# Design review: an antibody Fv against a putative quinol monooxygenase

The target is a putative quinol monooxygenase from Alphaproteobacteria, and the starting binder is an antibody Fv, a VH paired with a VL. Nothing described here has been made or assayed: structures and binding effects alike are computed.

Target: MNANGENAGECEICLVARLVPKTGQAAALADAVLSIVDDVLQEDGCIAYIPHVAKGGTGGTGATGEVIMYEVWANQATLDAHAAGPNLGRLVIRFDELLAEPLQLEVLQRIG

Starting design: VH: EVQLVESGGGLVQPGGSLRLSCAASGFTYVLDVMSWVRQAPGKGLEWVSLILSGGLTYYADSVKGRFIISRDNSKNTLYLQMNSLRAEDTAVYYCARSEIHRPMDVWGQGTTVTVSS VL: DIQLTQSPSFLSASVGDRVTITCRASQGVSRFLAWYQQKPGKAPKLLIYGASYLQSGVPSRFSGSGSGTEFKLTISSLQPEDFATYYCQQYILGTPWTFGQGTRLEIK

Co-folded model of the target and the binder:
Amino acid sequence: MNANGENAGECEICLVARLVPKTGQAAALADAVLSIVDDVLQEDGCIAYIPHVAKGGTGGTGATGEVIMYEVWANQATLDAHAAGPNLGRLVIRFDELLAEPLQLEVLQRIG
Amino acid sequence: EVQLVESGGGLVQPGGSLRLSCAASGFTYVLDVMSWVRQAPGKGLEWVSLILSGGLTYYADSVKGRFIISRDNSKNTLYLQMNSLRAEDTAVYYCARSEIHRPMDVWGQGTTVTVSS
Amino acid sequence: DIQLTQSPSFLSASVGDRVTITCRASQGVSRFLAWYQQKPGKAPKLLIYGASYLQSGVPSRFSGSGSGTEFKLTISSLQPEDFATYYCQQYILGTPWTFGQGTRLEIK
């Protein structure tokens, strides 16, 4: 209820970020992502910030070598601060060097 | 598909106030960015302000302290409260939407603000 | 603030010509550079994002290049409907967004 109760702004945000490396940059991308993880985990409202590398396989064609982030944020305000903040910023400035395509985001609904 | 419709423009005297609204449809509330962009008659585009889904805001120096951007996600509506208006604020004001880290891919039709004695 | 300067400010060209518009940033913006087309009385239309990615529905004769501080918009074969004003825009979150001053393209 928002009579300054802020119910809409208090919902957890779950998302997946997919980072597709340029040819030959998969290891560098993984390293760049890892370089910010500890700092991002200290950000207010960061509940989960977990990097993965796609293993590939029958169901994984096209995803091999990309970095996949699973993220949970306490609310949209804390996700805003992360998105505009300096830790992510030092990764974003390397996107020209590292990524073959723009960052991809998918919002998730928790079911368990 | 995302659609944006601005309203609230009009004629106002210098020093006055005006509140613009932008009704939005078809977008999510997570990781988007809403902006106001203005264009004075015969001039180029000037970015005015933006707000993220959780309320984080940025302003152009020319309007900082006078204009307040806000959003009501439950009503799918973006607002621009314009205070201490000056003649140089005369412009068509556009509402625009971006995905996070992306430029403005959806624009409204604009609403005209005229600041004149 | 990051200033964007476009050149030329005005360009006259013939149908079928290849035209190039340059945008220079006062500070590095990586690939966070967009190009917009605006026709009189209309809202701007996004053409290019990420310096070089073509927005859905935009004709393939439009292309973008550059990174850092120097960017170009190229129209490979100018069509009559390309008469418009073109703007570059940087969109780095964390700082105010800015537009170039615009380039008016007229078809001879």

Numbering runs sequentially along each chain as shown, not by an antibody scheme.

The starting design sits on target helices, with nearby strand and loop residues at the edges. CDR-H2 of VH centres on the target's Asp80: Leu52 and Leu56 pack against it, while the backbones of Gly54, Gly55 and Leu56 hydrogen-bond to it. In CDR-H1, Val30 packs on target Val107, and Leu31 on target Leu79 and Leu105. In CDR-H3, Ile100 meets target Ala83 and His101 meets target Val92. VL contributes Arg31 against target Asp96, Phe32 against target Val92, and Tyr49 against target Pro102.

## 1. VH Gly54Ala

This candidate changes Gly54 in CDR-H2 to alanine. It scores far below the best design so far, which is still the starting design and stays in place. Gly54's backbone hydrogen-bonds to target Asp80; with alanine, the model no longer places the complex confidently, so the new contacts cannot be read. The added methyl may crowd a spot where glycine has no side chain at all.

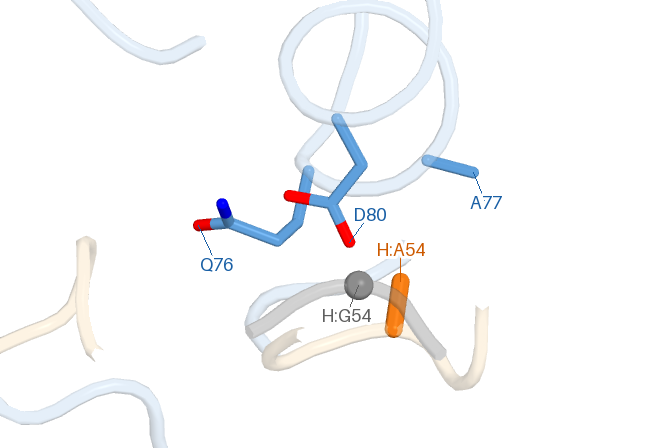
VH Gly54Ala, with the old side chain in gray, the new one in orange and target residues Gln76, Ala77 and Asp80 in blue. In every panel, a dashed line is a polar contact in that particular model; the description keeps to bonds found in a majority of the models.

## 2. VH Gly54Arg and VH Leu56Ile

Two CDR-H2 mutations come together here, and predicted affinity is far lower, so neither is kept. In the best design so far, both residues hydrogen-bond to target Asp80 through their backbones, and Leu56 also packs on it. The variant has no reliable predicted pose. Arginine's charge is opposite to that of Asp80, but its bulk may be hard to fit in glycine's place. The pair cannot be separated, so isoleucine's share is unknown.

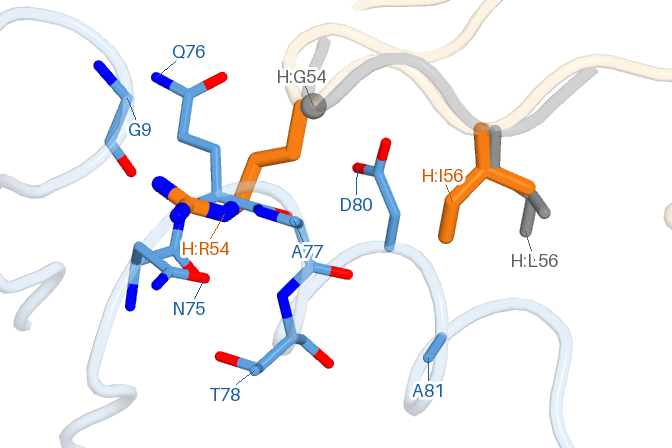
VH Gly54Arg and Leu56Ile, laid onto the earlier design's pose, near target residues including Gln76, Asp80 and Ala81.

## 3. VH Tyr58Phe and VL Ser30Arg

With Tyr58 of CDR-H2 changed to phenylalanine and Ser30 of CDR-L1 to arginine, predicted affinity is about the same, and the best design so far is unchanged. Phe58 grazes target Ala84 just as Tyr58 does. Ser30 makes only slight contact with target Ile93 and Asp96, whereas Arg30 packs on Ile93. The pose also shifts: VH Leu31 now packs on target Ala83, and VL Tyr53 hydrogen-bonds to target Lys22 and to the backbone of Asp96. The contacts do not show why these additions bring no predicted gain.

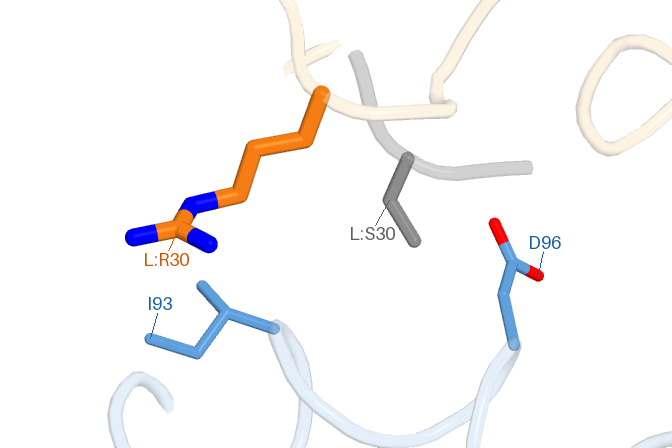
VL Ser30Arg beside target residues Ile93 and Asp96.

## 4. VH Gly55Ala and VH Leu56Gln

This pair, in neighbouring CDR-H2 positions, is predicted to weaken binding, and the best design so far remains as it was. Ala55 keeps the backbone hydrogen bond to target Asp80. Gln56 loses both the backbone hydrogen bond and the packing that Leu56 has there, and only skims target Asp80, Ala81 and Ala84. New contacts appear elsewhere, including a hydrogen bond from VH Arg102 to the backbone of target Leu103, without making up the difference. Polar glutamine may be a poorer packing partner than leucine, though the two mutations are not tested apart.

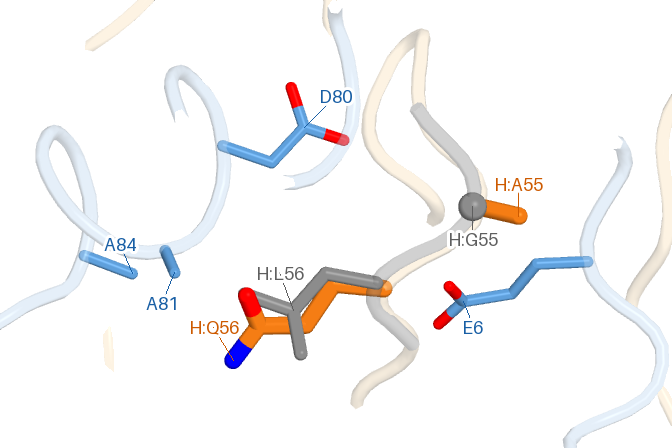
VH Gly55Ala and Leu56Gln, with target residues Glu6, Asp80, Ala81 and Ala84.

## 5. VH Gly54Lys and VL Arg31His

Lysine replaces Gly54 in CDR-H2 while histidine replaces Arg31 in CDR-L1. The candidate scores far below the best design so far and is dropped. Before the change, Gly54's backbone bonds to target Asp80 and Arg31 packs on target Asp96. Afterwards, neither contact can be read, because the predicted pose is not trustworthy. A long lysine side chain where there was none is a plausible source of trouble, but the histidine may contribute too.

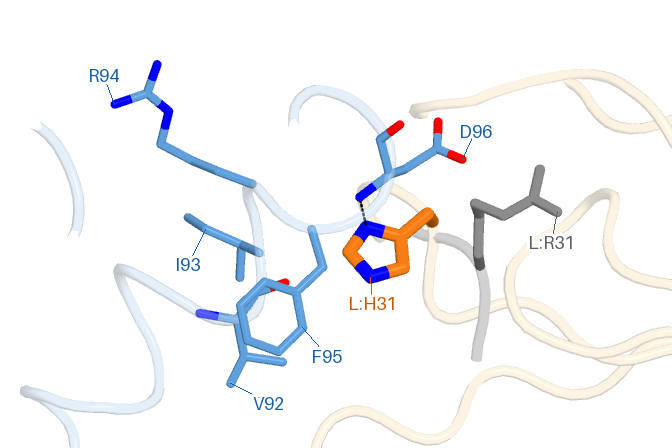
VL Arg31His, with target residues Val92, Ile93, Arg94, Phe95 and Asp96.

## 6. VH Leu52Asn

Leu52, in CDR-H2, becomes asparagine, and predicted affinity drops sharply; the best design so far keeps its leucine. Leu52 packs on target Asp80, while the asparagine variant yields no dependable pose. As the only mutation, it accounts for the predicted loss. Asparagine is smaller and more polar, so it probably offers less nonpolar surface for packing.

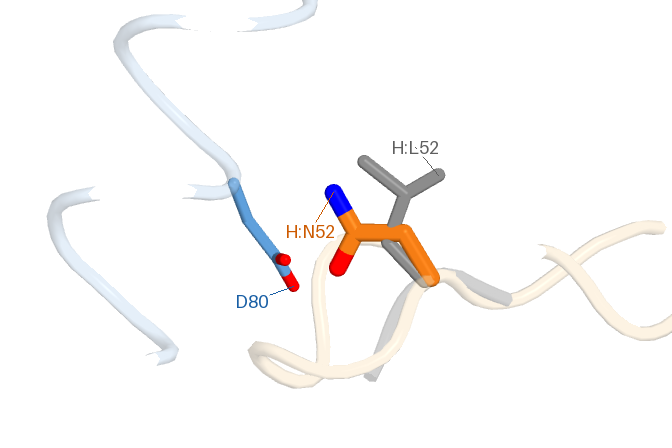
VH Leu52Asn, laid onto the earlier design's pose, beside target residue Asp80.

## 7. VH Val30Ile and VH His101Phe

One mutation is in CDR-H1, the other in CDR-H3. Together they are predicted to strengthen binding, and this candidate becomes the best design so far. Ile30 keeps Val30's packing on target Val107. The larger change is at 101: His101 packs on target Val92 alone, while Phe101 reaches Ala83, Leu88, Val92 and Leu103. The pose shifts as well, bringing VL Leu93 onto target Ala83. A nonpolar aromatic ring likely suits this nonpolar patch better than histidine does, although the credit is formally shared with Ile30.

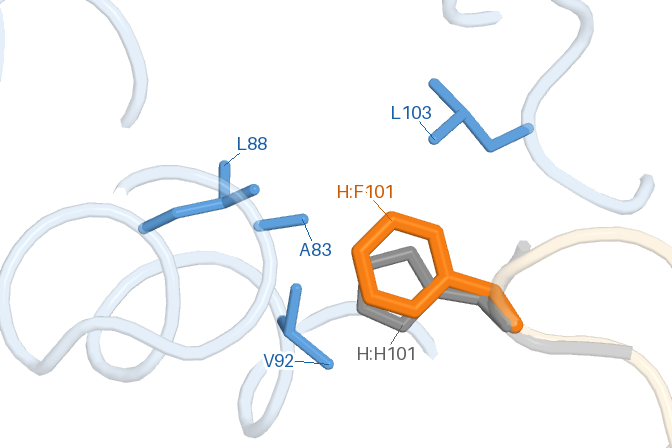
VH His101Phe among target residues Ala83, Leu88, Val92 and Leu103.

## 8. VH Leu52Phe

CDR-H2 position 52 changes again, this time from leucine to phenylalanine. Predicted affinity is higher, and the mutation is carried forward. Phe52 still packs on target Asp80. Around it, VH Ser53 gains a hydrogen bond to target Gln76 and VH Phe101 now packs on target Leu105, while VL Leu93 gives up its packing on target Ala84. The bigger nonpolar side chain may fill this part of the interface better.

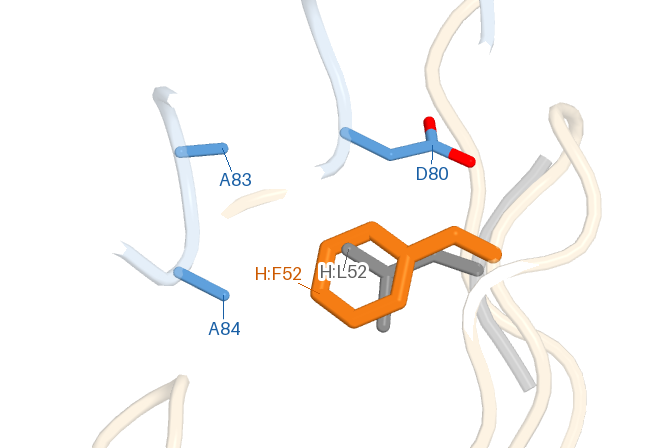
VH Leu52Phe, with target residues Asp80, Ala83 and Ala84.

## 9. VL Phe32Leu

Replacing Phe32 of CDR-L1 with leucine is predicted to weaken binding, so phenylalanine stays in the best design so far. Phe32 packs on target Val92 and Phe95; Leu32 keeps only a glancing contact with Val92. VL Leu93 also comes away from target Ala83. Leucine is nonpolar too, so the likely shortfall is the size and aromatic surface of the lost ring.

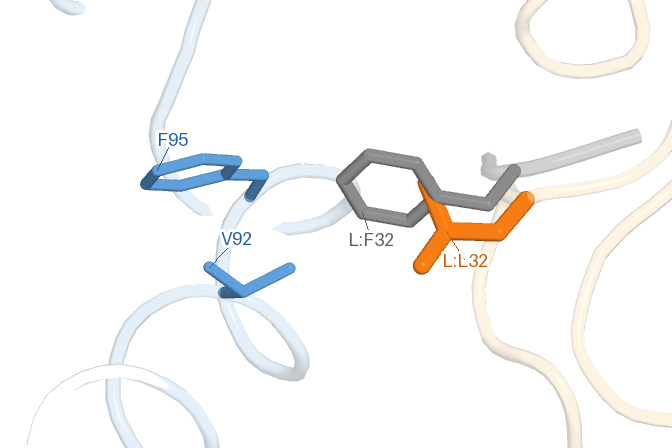
VL Phe32Leu, with target residues Val92 and Phe95.

## 10. VH Gly54Ala

The alanine mutation from the first candidate is now made in the improved background. Again it scores far below the best design so far, and glycine is retained. This time the contacts are readable. Ala54 keeps the backbone hydrogen bond to target Asp80 and even packs on target Gln76 and Ala77. Its neighbours pay for it: Ser53 loses its hydrogen bond to Gln76, and Gly55 its backbone bond to Asp80. Even one methyl group appears to disturb this tight stretch.

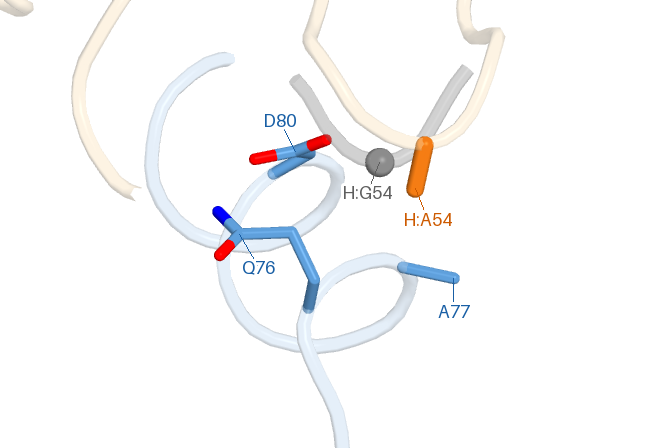
VH Gly54Ala in the newer background, with target residues Gln76, Ala77 and Asp80.

## 11. VH Arg102Asn and VL Arg31Thr

Two arginines go at once, one in CDR-H3 and one in CDR-L1. Predicted affinity is higher, and both mutations enter the best design so far. Arg102 makes only slight contact with target Pro102 and Leu103, and Asn102 has no steady target contact. Thr31 packs on target Asp96, as Arg31 does. These contacts do not explain the gain, nor can it be assigned to either mutation.

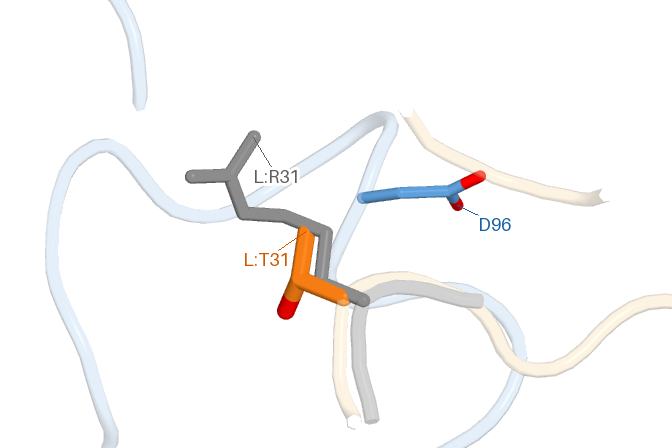
VL Arg31Thr beside target residue Asp96.

## 12. VL Ser30Lys

Lysine at CDR-L1 position 30 is predicted to weaken binding severely, and serine stays. In the best design so far, Ser30's side chain hydrogen-bonds to the backbones of target Val92 and Asp96 and packs on Ile93 and Asp96. Lys30 merely brushes Ile93 and Asp96. VL Phe32 also loses target Phe95, and VH Ser53 loses its bond to target Gln76. Lysine's charge is opposite to Asp96's, but that seems not to repay the loss of a small, well-placed hydroxyl.

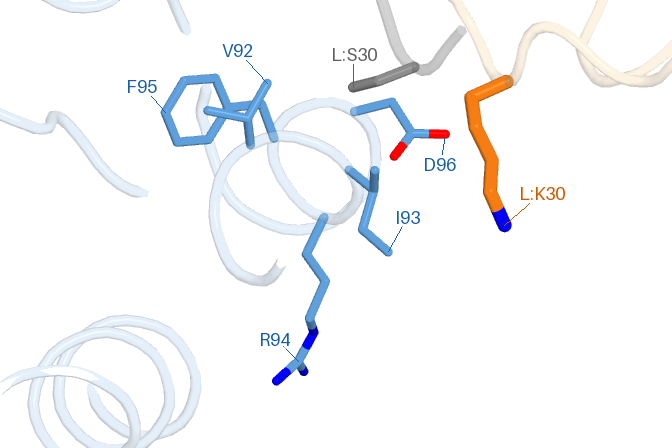
VL Ser30Lys, with target residues Val92, Ile93, Arg94, Phe95 and Asp96.

## 13. VH Leu56Asn and VL Ser30Thr

This candidate pairs a CDR-H2 mutation with another at VL position 30, and it scores far below the best design so far, which does not change. Asn56 swaps Leu56's packing on target Asp80 for faint contacts with Ala77, Asp80 and Ala81. Thr30 still packs on target Ile93 and Asp96 but loses both of serine's hydrogen bonds. The backbone bond from VH Gly55 to Asp80 disappears too. Threonine keeps a hydroxyl, so its extra methyl may be what spoils the fit; how much each mutation costs is unresolved.

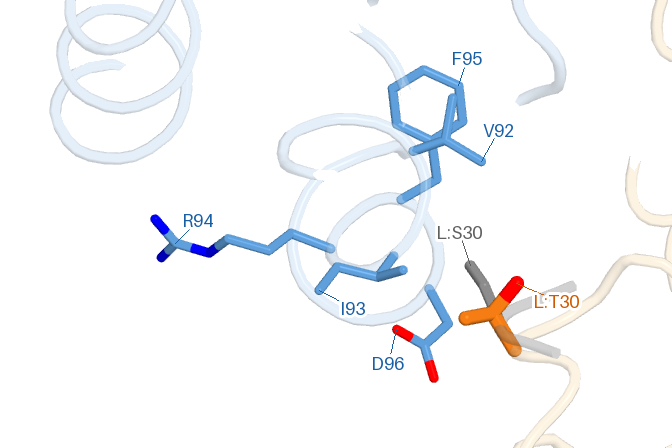
VL Ser30Thr, with target residues Val92, Ile93, Arg94, Phe95 and Asp96.

## 14. VH Tyr58Arg and VL Ser30Asp

Arginine at CDR-H2 position 58 and aspartate at CDR-L1 position 30 together bring a large drop in predicted affinity. Neither is adopted. Tyr58 packs on target Ala84, which Arg58 scarcely reaches, and VH Phe52 loses Ala84 as well. Asp30 does hydrogen-bond to the backbones of target Phe95 and Asp96, but it places a negative charge close to that of Asp96. Repulsion between the two is a reasonable suspect, with the loss around Ala84 as another.

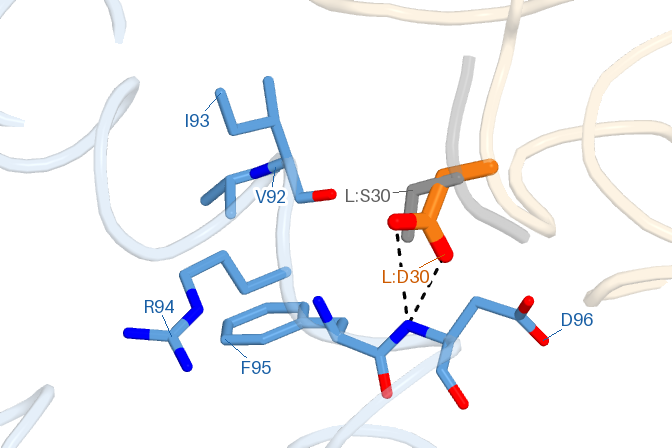
VL Ser30Asp, with target residues Val92, Ile93, Arg94, Phe95 and Asp96.

## 15. VH Leu56His and VL Thr31Ala

Histidine replaces Leu56 in CDR-H2, and alanine replaces Thr31 in CDR-L1. Predicted affinity is lower, and the best design so far stands. His56 packs on target Ala77, Asp80 and Ala81, a broader reach than Leu56 has, so its contacts alone do not explain the drop. Ala31 is smaller than threonine and hardly meets target Asp96, which may account for part of it, even though VL Ser30 gains a hydrogen bond to Asp96.

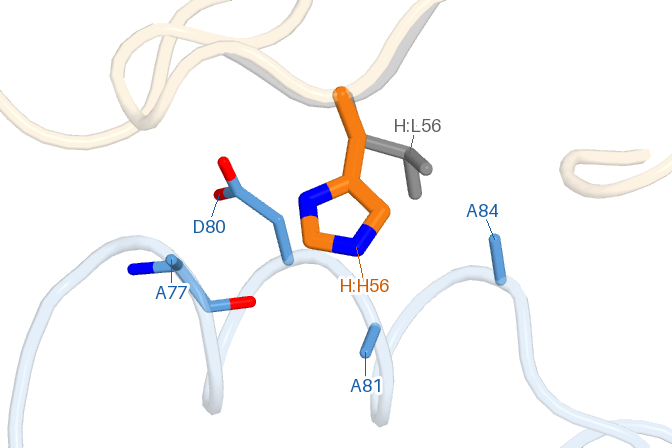
VH Leu56His, with target residues Ala77, Asp80, Ala81 and Ala84.

## The best design overall

The best design overall is the one reached with VH Arg102Asn and VL Arg31Thr, which also carries VH Val30Ile, Leu52Phe and His101Phe. Its predicted affinity is far higher than that of the starting design, and its interface is confidently modelled.

Final design: VH: EVQLVESGGGLVQPGGSLRLSCAASGFTYILDVMSWVRQAPGKGLEWVSLIFSGGLTYYADSVKGRFIISRDNSKNTLYLQMNSLRAEDTAVYYCARSEIFNPMDVWGQGTTVTVSS VL: DIQLTQSPSFLSASVGDRVTITCRASQGVSTFLAWYQQKPGKAPKLLIYGASYLQSGVPSRFSGSGSGTEFKLTISSLQPEDFATYYCQQYILGTPWTFGQGTRLEIK

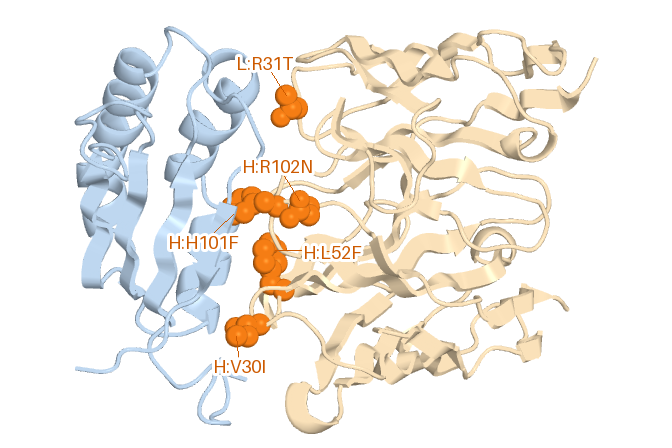
The whole final complex, with the target in pale blue, the binder in pale orange and the side chains that differ from the start as orange spheres.

## What this target wants from a binder

The predictions favor a CDR-H2 that stays close to target Asp80. VH Gly54 should remain glycine: alanine alone is costly in two backgrounds, and arginine and lysine fare badly in combinations. VH 52 wants a large nonpolar side chain, with phenylalanine ahead of leucine and asparagine to be avoided. Leucine is the safest choice at VH 56, since every replacement tried there accompanies a predicted loss, though never on its own.

In CDR-H3, phenylalanine at VH 101 suits the nonpolar patch of target Ala83, Leu88, Leu103 and Leu105, with the caveat that it arrived alongside Val30Ile. On the VL side, Phe32 should stay aromatic to cover target Val92 and Phe95. VL Ser30 is best left small and hydroxylated now that it bonds to the target's backbone: lysine alone is costly there, and threonine and aspartate both appear in much weaker candidates. Arginine was neutral at that position only in the original pose, with another mutation present.

Near target Asp96, threonine at VL 31 serves well without a positive charge, though its own contribution is not isolated. The broader caution is that a charge opposite to Asp80 or Asp96 does not, in these predictions, make up for a poor fit.